# Fitting a nanobody to a KTSC domain

A protein surface that mixes charges with small polar side chains poses an awkward problem. To bind it, a partner must displace water, replace the hydrogen bonds that water provided and find something to pack against. The helices and loops of this site, on a KTSC domain-containing protein from unclassified Caudoviricetes, offer such a mixture of lysines, glutamates and serines, with some hydrophobic side chains among them.

The target sequence: MNRQEVKSSNIKTIGHEGDKLHVEFNNGKVFEYEGVSTEQYGELMSSKSIGSHFFKNIRNNHKCCEVGCK

The starting nanobody: QVQLQESGGGLVQAGGSLRLSCAASGSISSDYGAGWYRQAPGKEREFVAGINSDGNTAYADSVKGRFTISRDNAKNTVYLQMNSLKPEDTAVYYCAVDEYRDGYGPGDYIKVRSYWGQGTQVTVSS

The two are predicted to dock like this:
């Protein structure tokens, strides 16, 4: 999955493919969030604050796992 | 109240290009978020591309590398440059704009309204 840099105080890069959202935080950790539709991804990336939108609407509403935790 | 008008749709041959425009009428701050969506007959509306006030962009996988979203804040206009068009891109394309206000904490924001255009038809012939 390819990720792009974003302008956010908490998030470094974001990528989306299928229904999977990958979020790289400033500490270098990458998490995969499940069940994120393309519409939800668009709402995130077009939001006024990507960090605020993510923490309010995605982080606690989608199952996640750190990438590489297996 | 903000109204959105899409333009630039039409009939084009596969491999061709179109540029869609979405002009916002009325008073809106430059910190709005915007996006393009499309709906083909018999299918659900799907996200195509989005852009926020900081210049972050997102694209559906099916259009990455072919479509480019941009904005002109002086004109309150959002564009979708569509290159290398395929018959599968045939749909009604809708512009959407989200309006925000400050939230309750530093850096916090609340979406207060979403606006949608009436749609513009794009038809790509083989």
């Amino acid at each position: 999955m390819n990720r792009q840099e974003v302008k956010s105080s908490n998030i470094k890069t974001i990528g989306h493919e299928g229904d999977k959202l990958h979020v790289e935080f400033n500490n270098g950790k990458v998490f995969e969030y499940e069940g994120v539709s393309t519409e939800q991804y668009g709402e995130l990336m077009s939001s006024k604050s990507i960090g605020s939108h993510f923490f309010k609407n995605i982080r606690n509403n989608h199952k996640c796992c750190e990438v590489g935790c297996k | 109240q903000v109204q959105l008008q899409e333009s630039g749709g039409g009939l084009v041959q596969a491999g061709g290009s179109l540029r869609l425009s979405c002009a916002a009428s009325g008073s809106i701050s430059s910190d709005y978020g915007a996006g393009w969506y499309r709906q083909a007959p018999g299918k659900e509306r799907e996200f195509v591309a989005g852009i926020n006030s900081d210049g972050n962009t997102a694209y559906a996988d099916s259009v990455k590398g072919r479509f480019t979203i941009s904005r002109d804040n002086a004109k309150n206009t959002v564009y979708l440059q569509m290159n290398s068009l395929k018959p599968e891109d045939t749909a009604v394309y809708y512009c959407a704009v989200d309006e925000y206000r400050d939230g309750y904490g530093p850096g916090d924001y609340i979406k207060v309204r979403s606006y949608w255009g009436q749609g513009t038809q794009v038809t790509v012939s083989s």

All structures and binding effects here come from computation, not experiment. Residues are numbered sequentially along each chain, without an antibody numbering scheme. Each variant is built on and compared with the template, the best design so far. Replacements are always in the nanobody, whose binding loops are CDR1, CDR2 and CDR3.

## Tyr109Arg

Predicted binding is far weaker with Tyr109Arg in CDR3. The tyrosine lies against the target's Lys48 and Ser49, while the arginine variant has no reliable pose. A positive charge beside that lysine may be unwelcome.

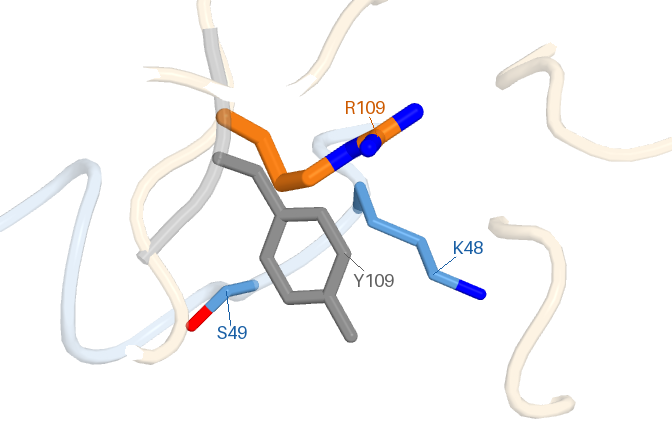
Tyr109Arg near target Lys48 and Ser49, with the old side chain in gray, the new one in orange and target residues in blue. In every panel, a dashed line is a polar contact in that particular model; some don't hold up in repeat predictions, and the text doesn't count them.

## Asp31Asn

Asp31Asn, in CDR1, weakens predicted binding. The aspartate rests against target Lys48 and forms a salt bridge with it. Asparagine has nearly the same shape but no charge, which probably explains the loss, although this variant cannot be placed on the target with confidence.

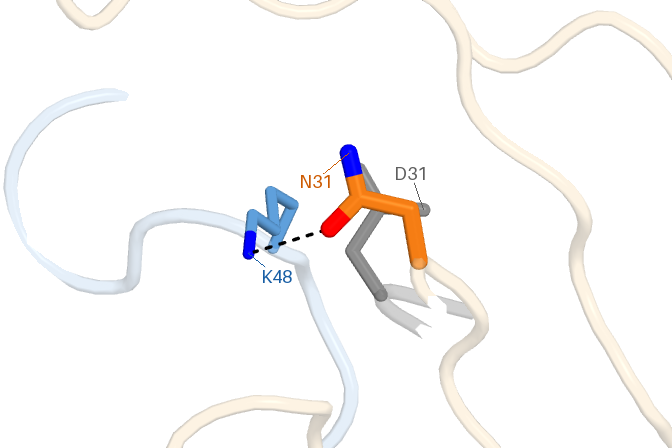
Asp31Asn beside target Lys48.

## Thr57Ala

Thr57Ala in CDR2 leaves predicted binding about the same. Both residues hydrogen-bond to target Gln4 through their backbone, so the threonine side chain seems dispensable here. The starting design remains the template.

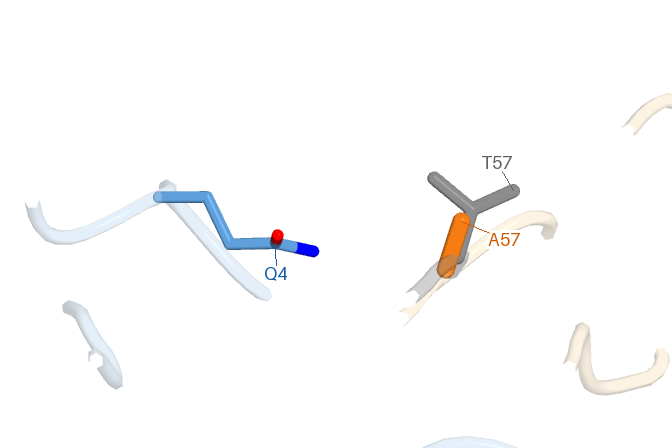
Thr57Ala beside target Gln4.

## Asp98His and Tyr100Phe

Together, the CDR3 replacements Asp98His and Tyr100Phe strengthen predicted binding, and this variant becomes the template. Asp98 only grazes target Ser46, whereas His98 sits against target Glu43. Tyr100 contacts the target's Ser47 and Lys48, while Phe100 lies across Glu43, Ser46, Ser47 and His53.

The pose shifts too. Framework Tyr37 meets target Thr38 and Gly42, and the backbone of nanobody Arg45 hydrogen-bonds to Thr38. The nanobody's Phe47, Asp54 and Asn56 lose their packing with target Thr38, Lys7 and Val6, respectively. Removing an acid near a glutamate could help, as could shedding a hydroxyl that is costly to bury, but neither replacement can be credited alone.

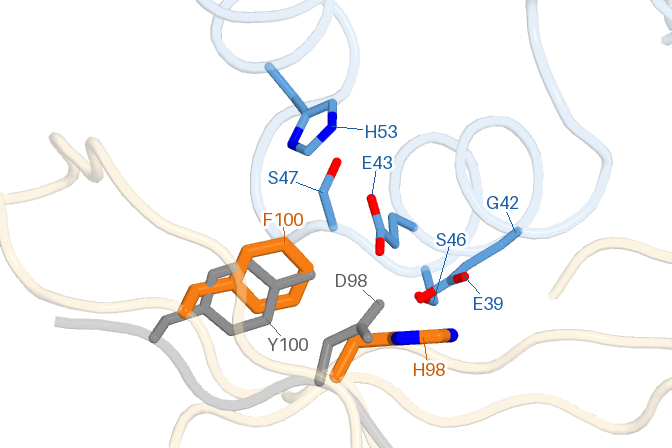
Asp98His and Tyr100Phe near target Glu43, Ser46, Ser47 and His53, with the old nanobody laid onto the new pose.

## Gly33Ser

With Gly33Ser in CDR1, predicted binding is much weaker. The glycine just brushes target Ser46, and the serine variant yields no dependable pose. There may be no room for a side chain, or the loop may need glycine's backbone freedom.

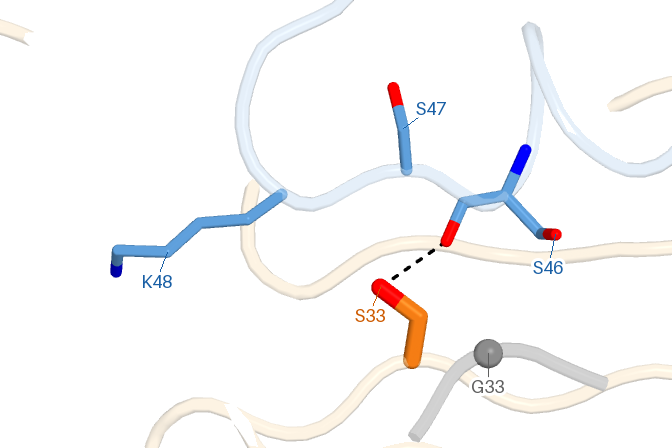
Gly33Ser near target Ser46, Ser47 and Lys48.

## Asn52Gln

Asn52Gln in CDR2 makes predicted binding far stronger and is carried forward. Both amides touch target Ser46 and hydrogen-bond to the backbone of target Ser47, but glutamine trades packing on Ser47 and Lys48 for the target's Ile50. Its extra methylene plausibly lets it reach hydrophobic surface while keeping the polar bond.

Elsewhere, nanobody Asp54 gains a salt bridge to target Lys7, and Phe100 exchanges target Ser46 for Lys48. Framework Phe47 now makes a backbone hydrogen bond to target Thr38, which loses its contacts with nanobody Tyr37 and Arg45.

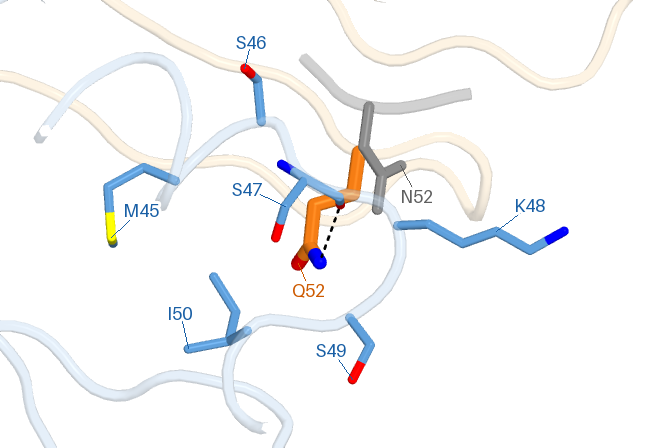
Asn52Gln near target Ser46, Ser47, Lys48 and Ile50.

## Thr57Ser

Predicted binding weakens with Thr57Ser. In this template the CDR2 threonine has no persistent target contact, and serine only skims target Gln4. The contacts do not explain the decline.

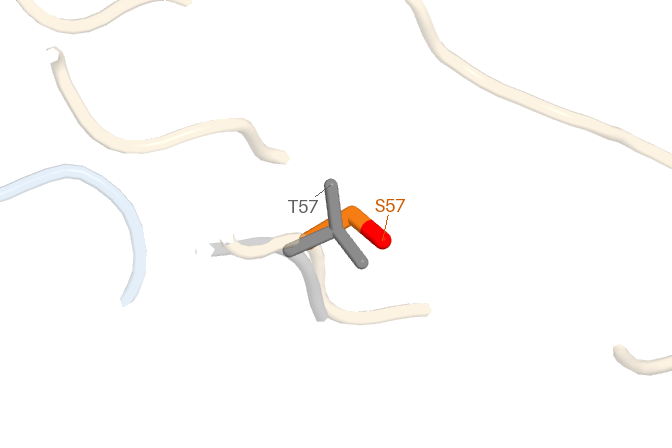
Thr57Ser, with no target residue close enough to be drawn.

## Gly33Asn

Gly33Asn gives far weaker predicted binding. As with serine, no trustworthy pose emerges, reinforcing the idea that this CDR1 position next to target Ser46 needs glycine's small size or flexibility.

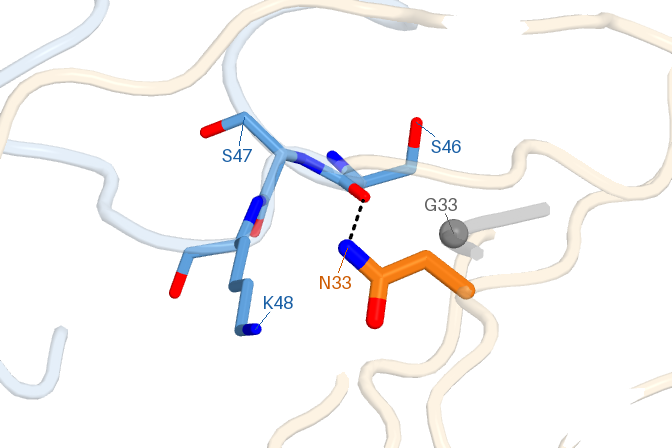
Gly33Asn near target Ser46, Ser47 and Lys48.

## Asp54Trp

The CDR2 replacement Asp54Trp sharply weakens predicted binding. Tryptophan leans on target Lys7 and hydrogen-bonds to the backbone of target Lys48, but the aspartate's salt bridge to Lys7 is gone. Nanobody Lys111 also stops packing against target Glu43. The new contacts apparently cannot repay these losses.

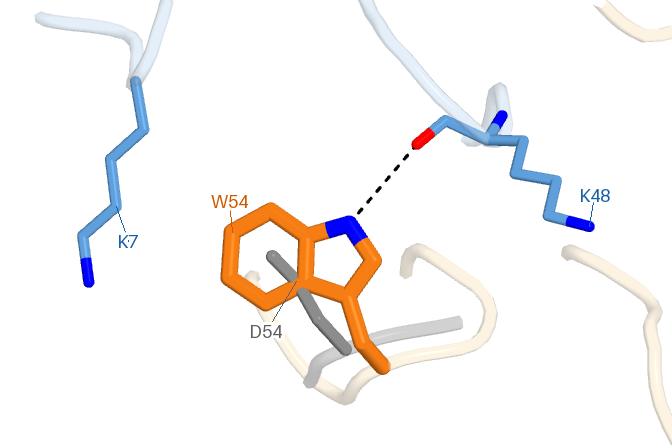
Asp54Trp with target Lys7 and Lys48.

## Ser53Tyr and Tyr109Trp

Combining Ser53Tyr in CDR2 with Tyr109Trp in CDR3 leaves predicted binding much weaker. Tyr53 settles against target Lys48, which the serine hardly reaches. Trp109 keeps the tyrosine's contact with Lys48 and its backbone hydrogen bond to target Lys56, but swaps the target's Ser49 and Ser52 for Ser47 and His53. The larger rings may crowd Lys48, though either replacement could be responsible.

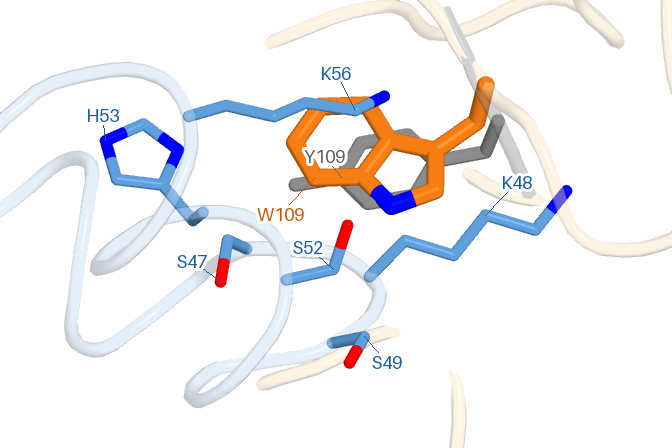
Tyr109Trp near target Ser47, Lys48, Ser49, Ser52, His53 and Lys56.

## Ser53Asn

Ser53Asn also gives weaker predicted binding. Serine and asparagine both make only glancing contact with target Lys48 from CDR2, so the interface offers no clear reason.

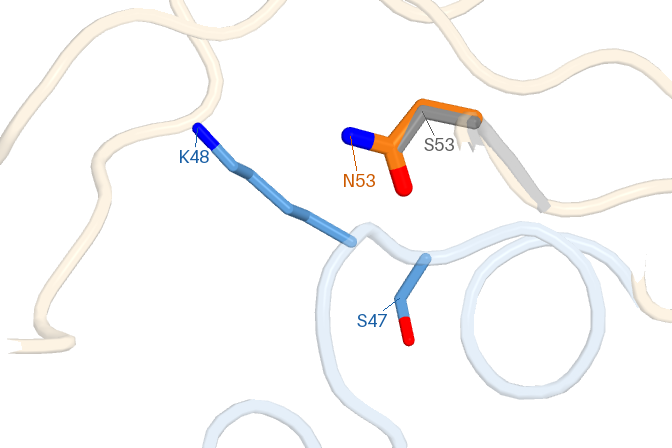
Ser53Asn near target Ser47 and Lys48.

## Gly33Leu and Tyr109Pro

Predicted binding is far weaker for Gly33Leu paired with Tyr109Pro, and the complex has no convincing pose. Leucine adds bulk near target Ser46. Proline constrains the CDR3 backbone and removes a ring that contacts the target's Lys48, Ser49 and Ser52. Given the earlier glycine replacements, leucine alone might account for the result, so proline's effect is unknown.

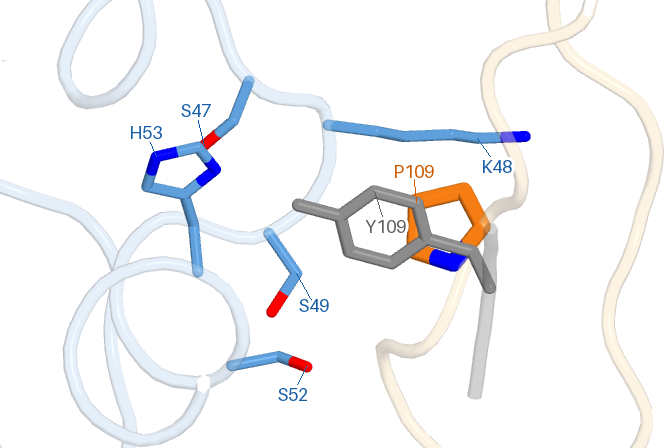
Tyr109Pro near target Ser47, Lys48, Ser49, Ser52 and His53.

## Lys111Thr

Lys111Thr in CDR3 makes essentially no difference to predicted binding, and the template stays. The lysine's packing and salt bridge with target Glu43 vanish, and threonine finds no lasting partner, while nanobody Gln52 gains contact with target Ser47. This salt bridge may barely repay the cost of taking its charges out of water.

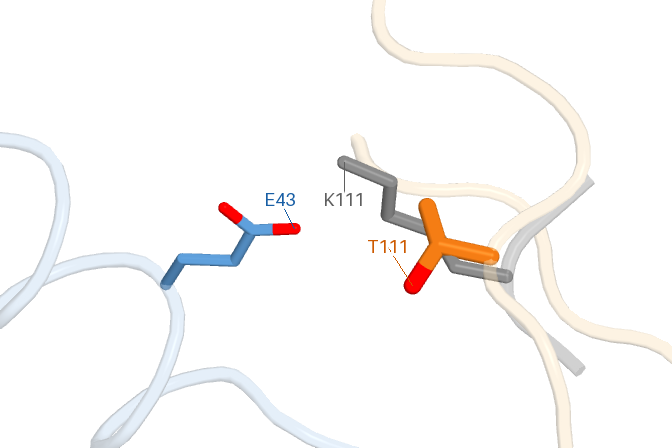
Lys111Thr beside target Glu43.

## Asp54Thr

With Asp54Thr, predicted binding is weaker. The salt bridge to target Lys7 disappears, and threonine makes no stable contact in its place. Along with the tryptophan variant, this suggests that the CDR2 acid is useful in this template.

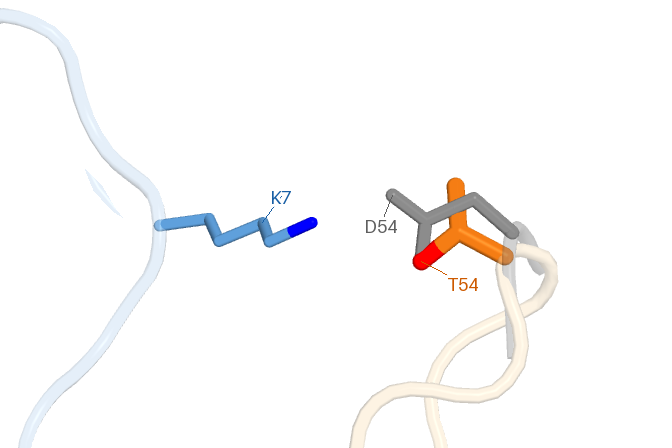
Asp54Thr beside target Lys7.

## Asp31Leu

Asp31Leu greatly weakens predicted binding. Leucine still rests against target Lys48 but cannot form the salt bridge. Since asparagine also falls short at this CDR1 position, the negative charge is probably what matters.

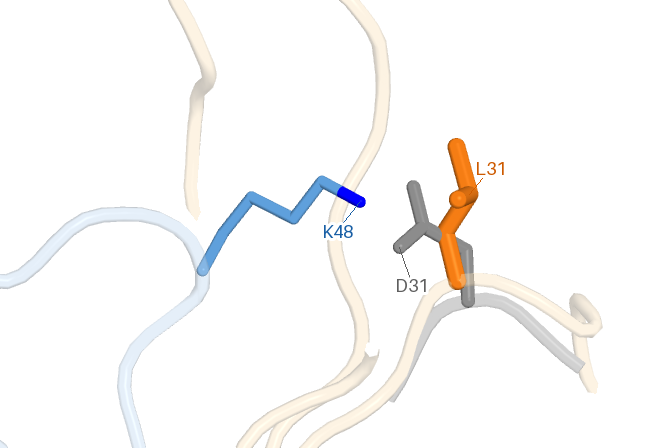
Asp31Leu beside target Lys48.

## Tyr109Gln

Tyr109Gln strengthens predicted binding and gives a new template. The tyrosine contacts the target's Lys48, Ser49 and Ser52 and makes a backbone hydrogen bond to Lys56. Glutamine gives these up and lies against target Asn57, while nanobody Phe100 gains packing on target Glu43, Ser46 and His53.

The gain comes despite losing the Asp54 salt bridge to target Lys7, an Asp61 hydrogen bond to target Asn2 and Lys111's packing on target Glu43. A flexible, neutral side chain may let CDR3 seat its phenylalanine better without adding arginine's charge.

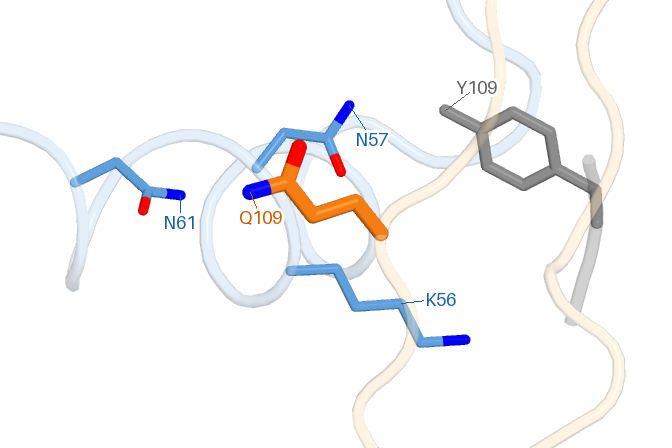
Tyr109Gln near target Lys56, Asn57 and Asn61, with the old nanobody laid onto the new pose.

## The resulting design

The best design overall carries Asn52Gln, Asp98His, Tyr100Phe and Tyr109Gln. Its predicted binding is far stronger than the starting nanobody's, and its interface is modelled with confidence.

The final sequence: QVQLQESGGGLVQAGGSLRLSCAASGSISSDYGAGWYRQAPGKEREFVAGIQSDGNTAYADSVKGRFTISRDNAKNTVYLQMNSLKPEDTAVYYCAVHEFRDGYGPGDQIKVRSYWGQGTQVTVSS

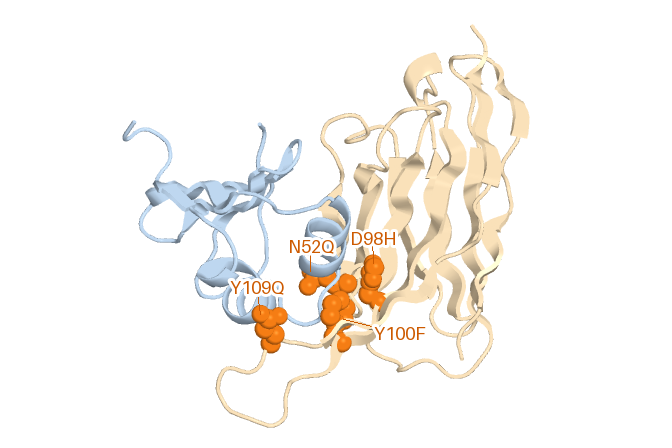
The final complex, with the target in pale blue, the nanobody in pale orange and side chains that differ from the start as orange spheres.

## What this target wants from a binder

The predictions favor an interface centered on the target's stretch from Glu43 to His53. Nanobody position 31 needs an acid to pair with target Lys48. Position 52 suits glutamine, whose amide bonds to the backbone of target Ser47 while the side chain reaches Ile50.

In CDR3, the favored arrangement spreads Phe100 across target Glu43, Ser46, Ser47, Lys48 and His53, with its companion His98 against Glu43. Neutral Gln109 meets target Asn57, and the unchanged Ile110 and Val112 add hydrophobic packing against target His53 and Lys56, and Glu43, respectively. Framework Tyr37, Phe47 and Trp116 extend the interface along the target helix around Glu39 and Gly42.

The predictions argue against replacing the nanobody's Gly33, neutralizing Asp31, enlarging Ser53 or putting arginine at 109. They also favor keeping Thr57 over serine, and Asp54 over threonine or tryptophan, even though its salt bridge is absent from the final model. Charge pairs deserve individual judgment: the nanobody's link to target Lys48 appears important, while the one to target Glu43 appears expendable.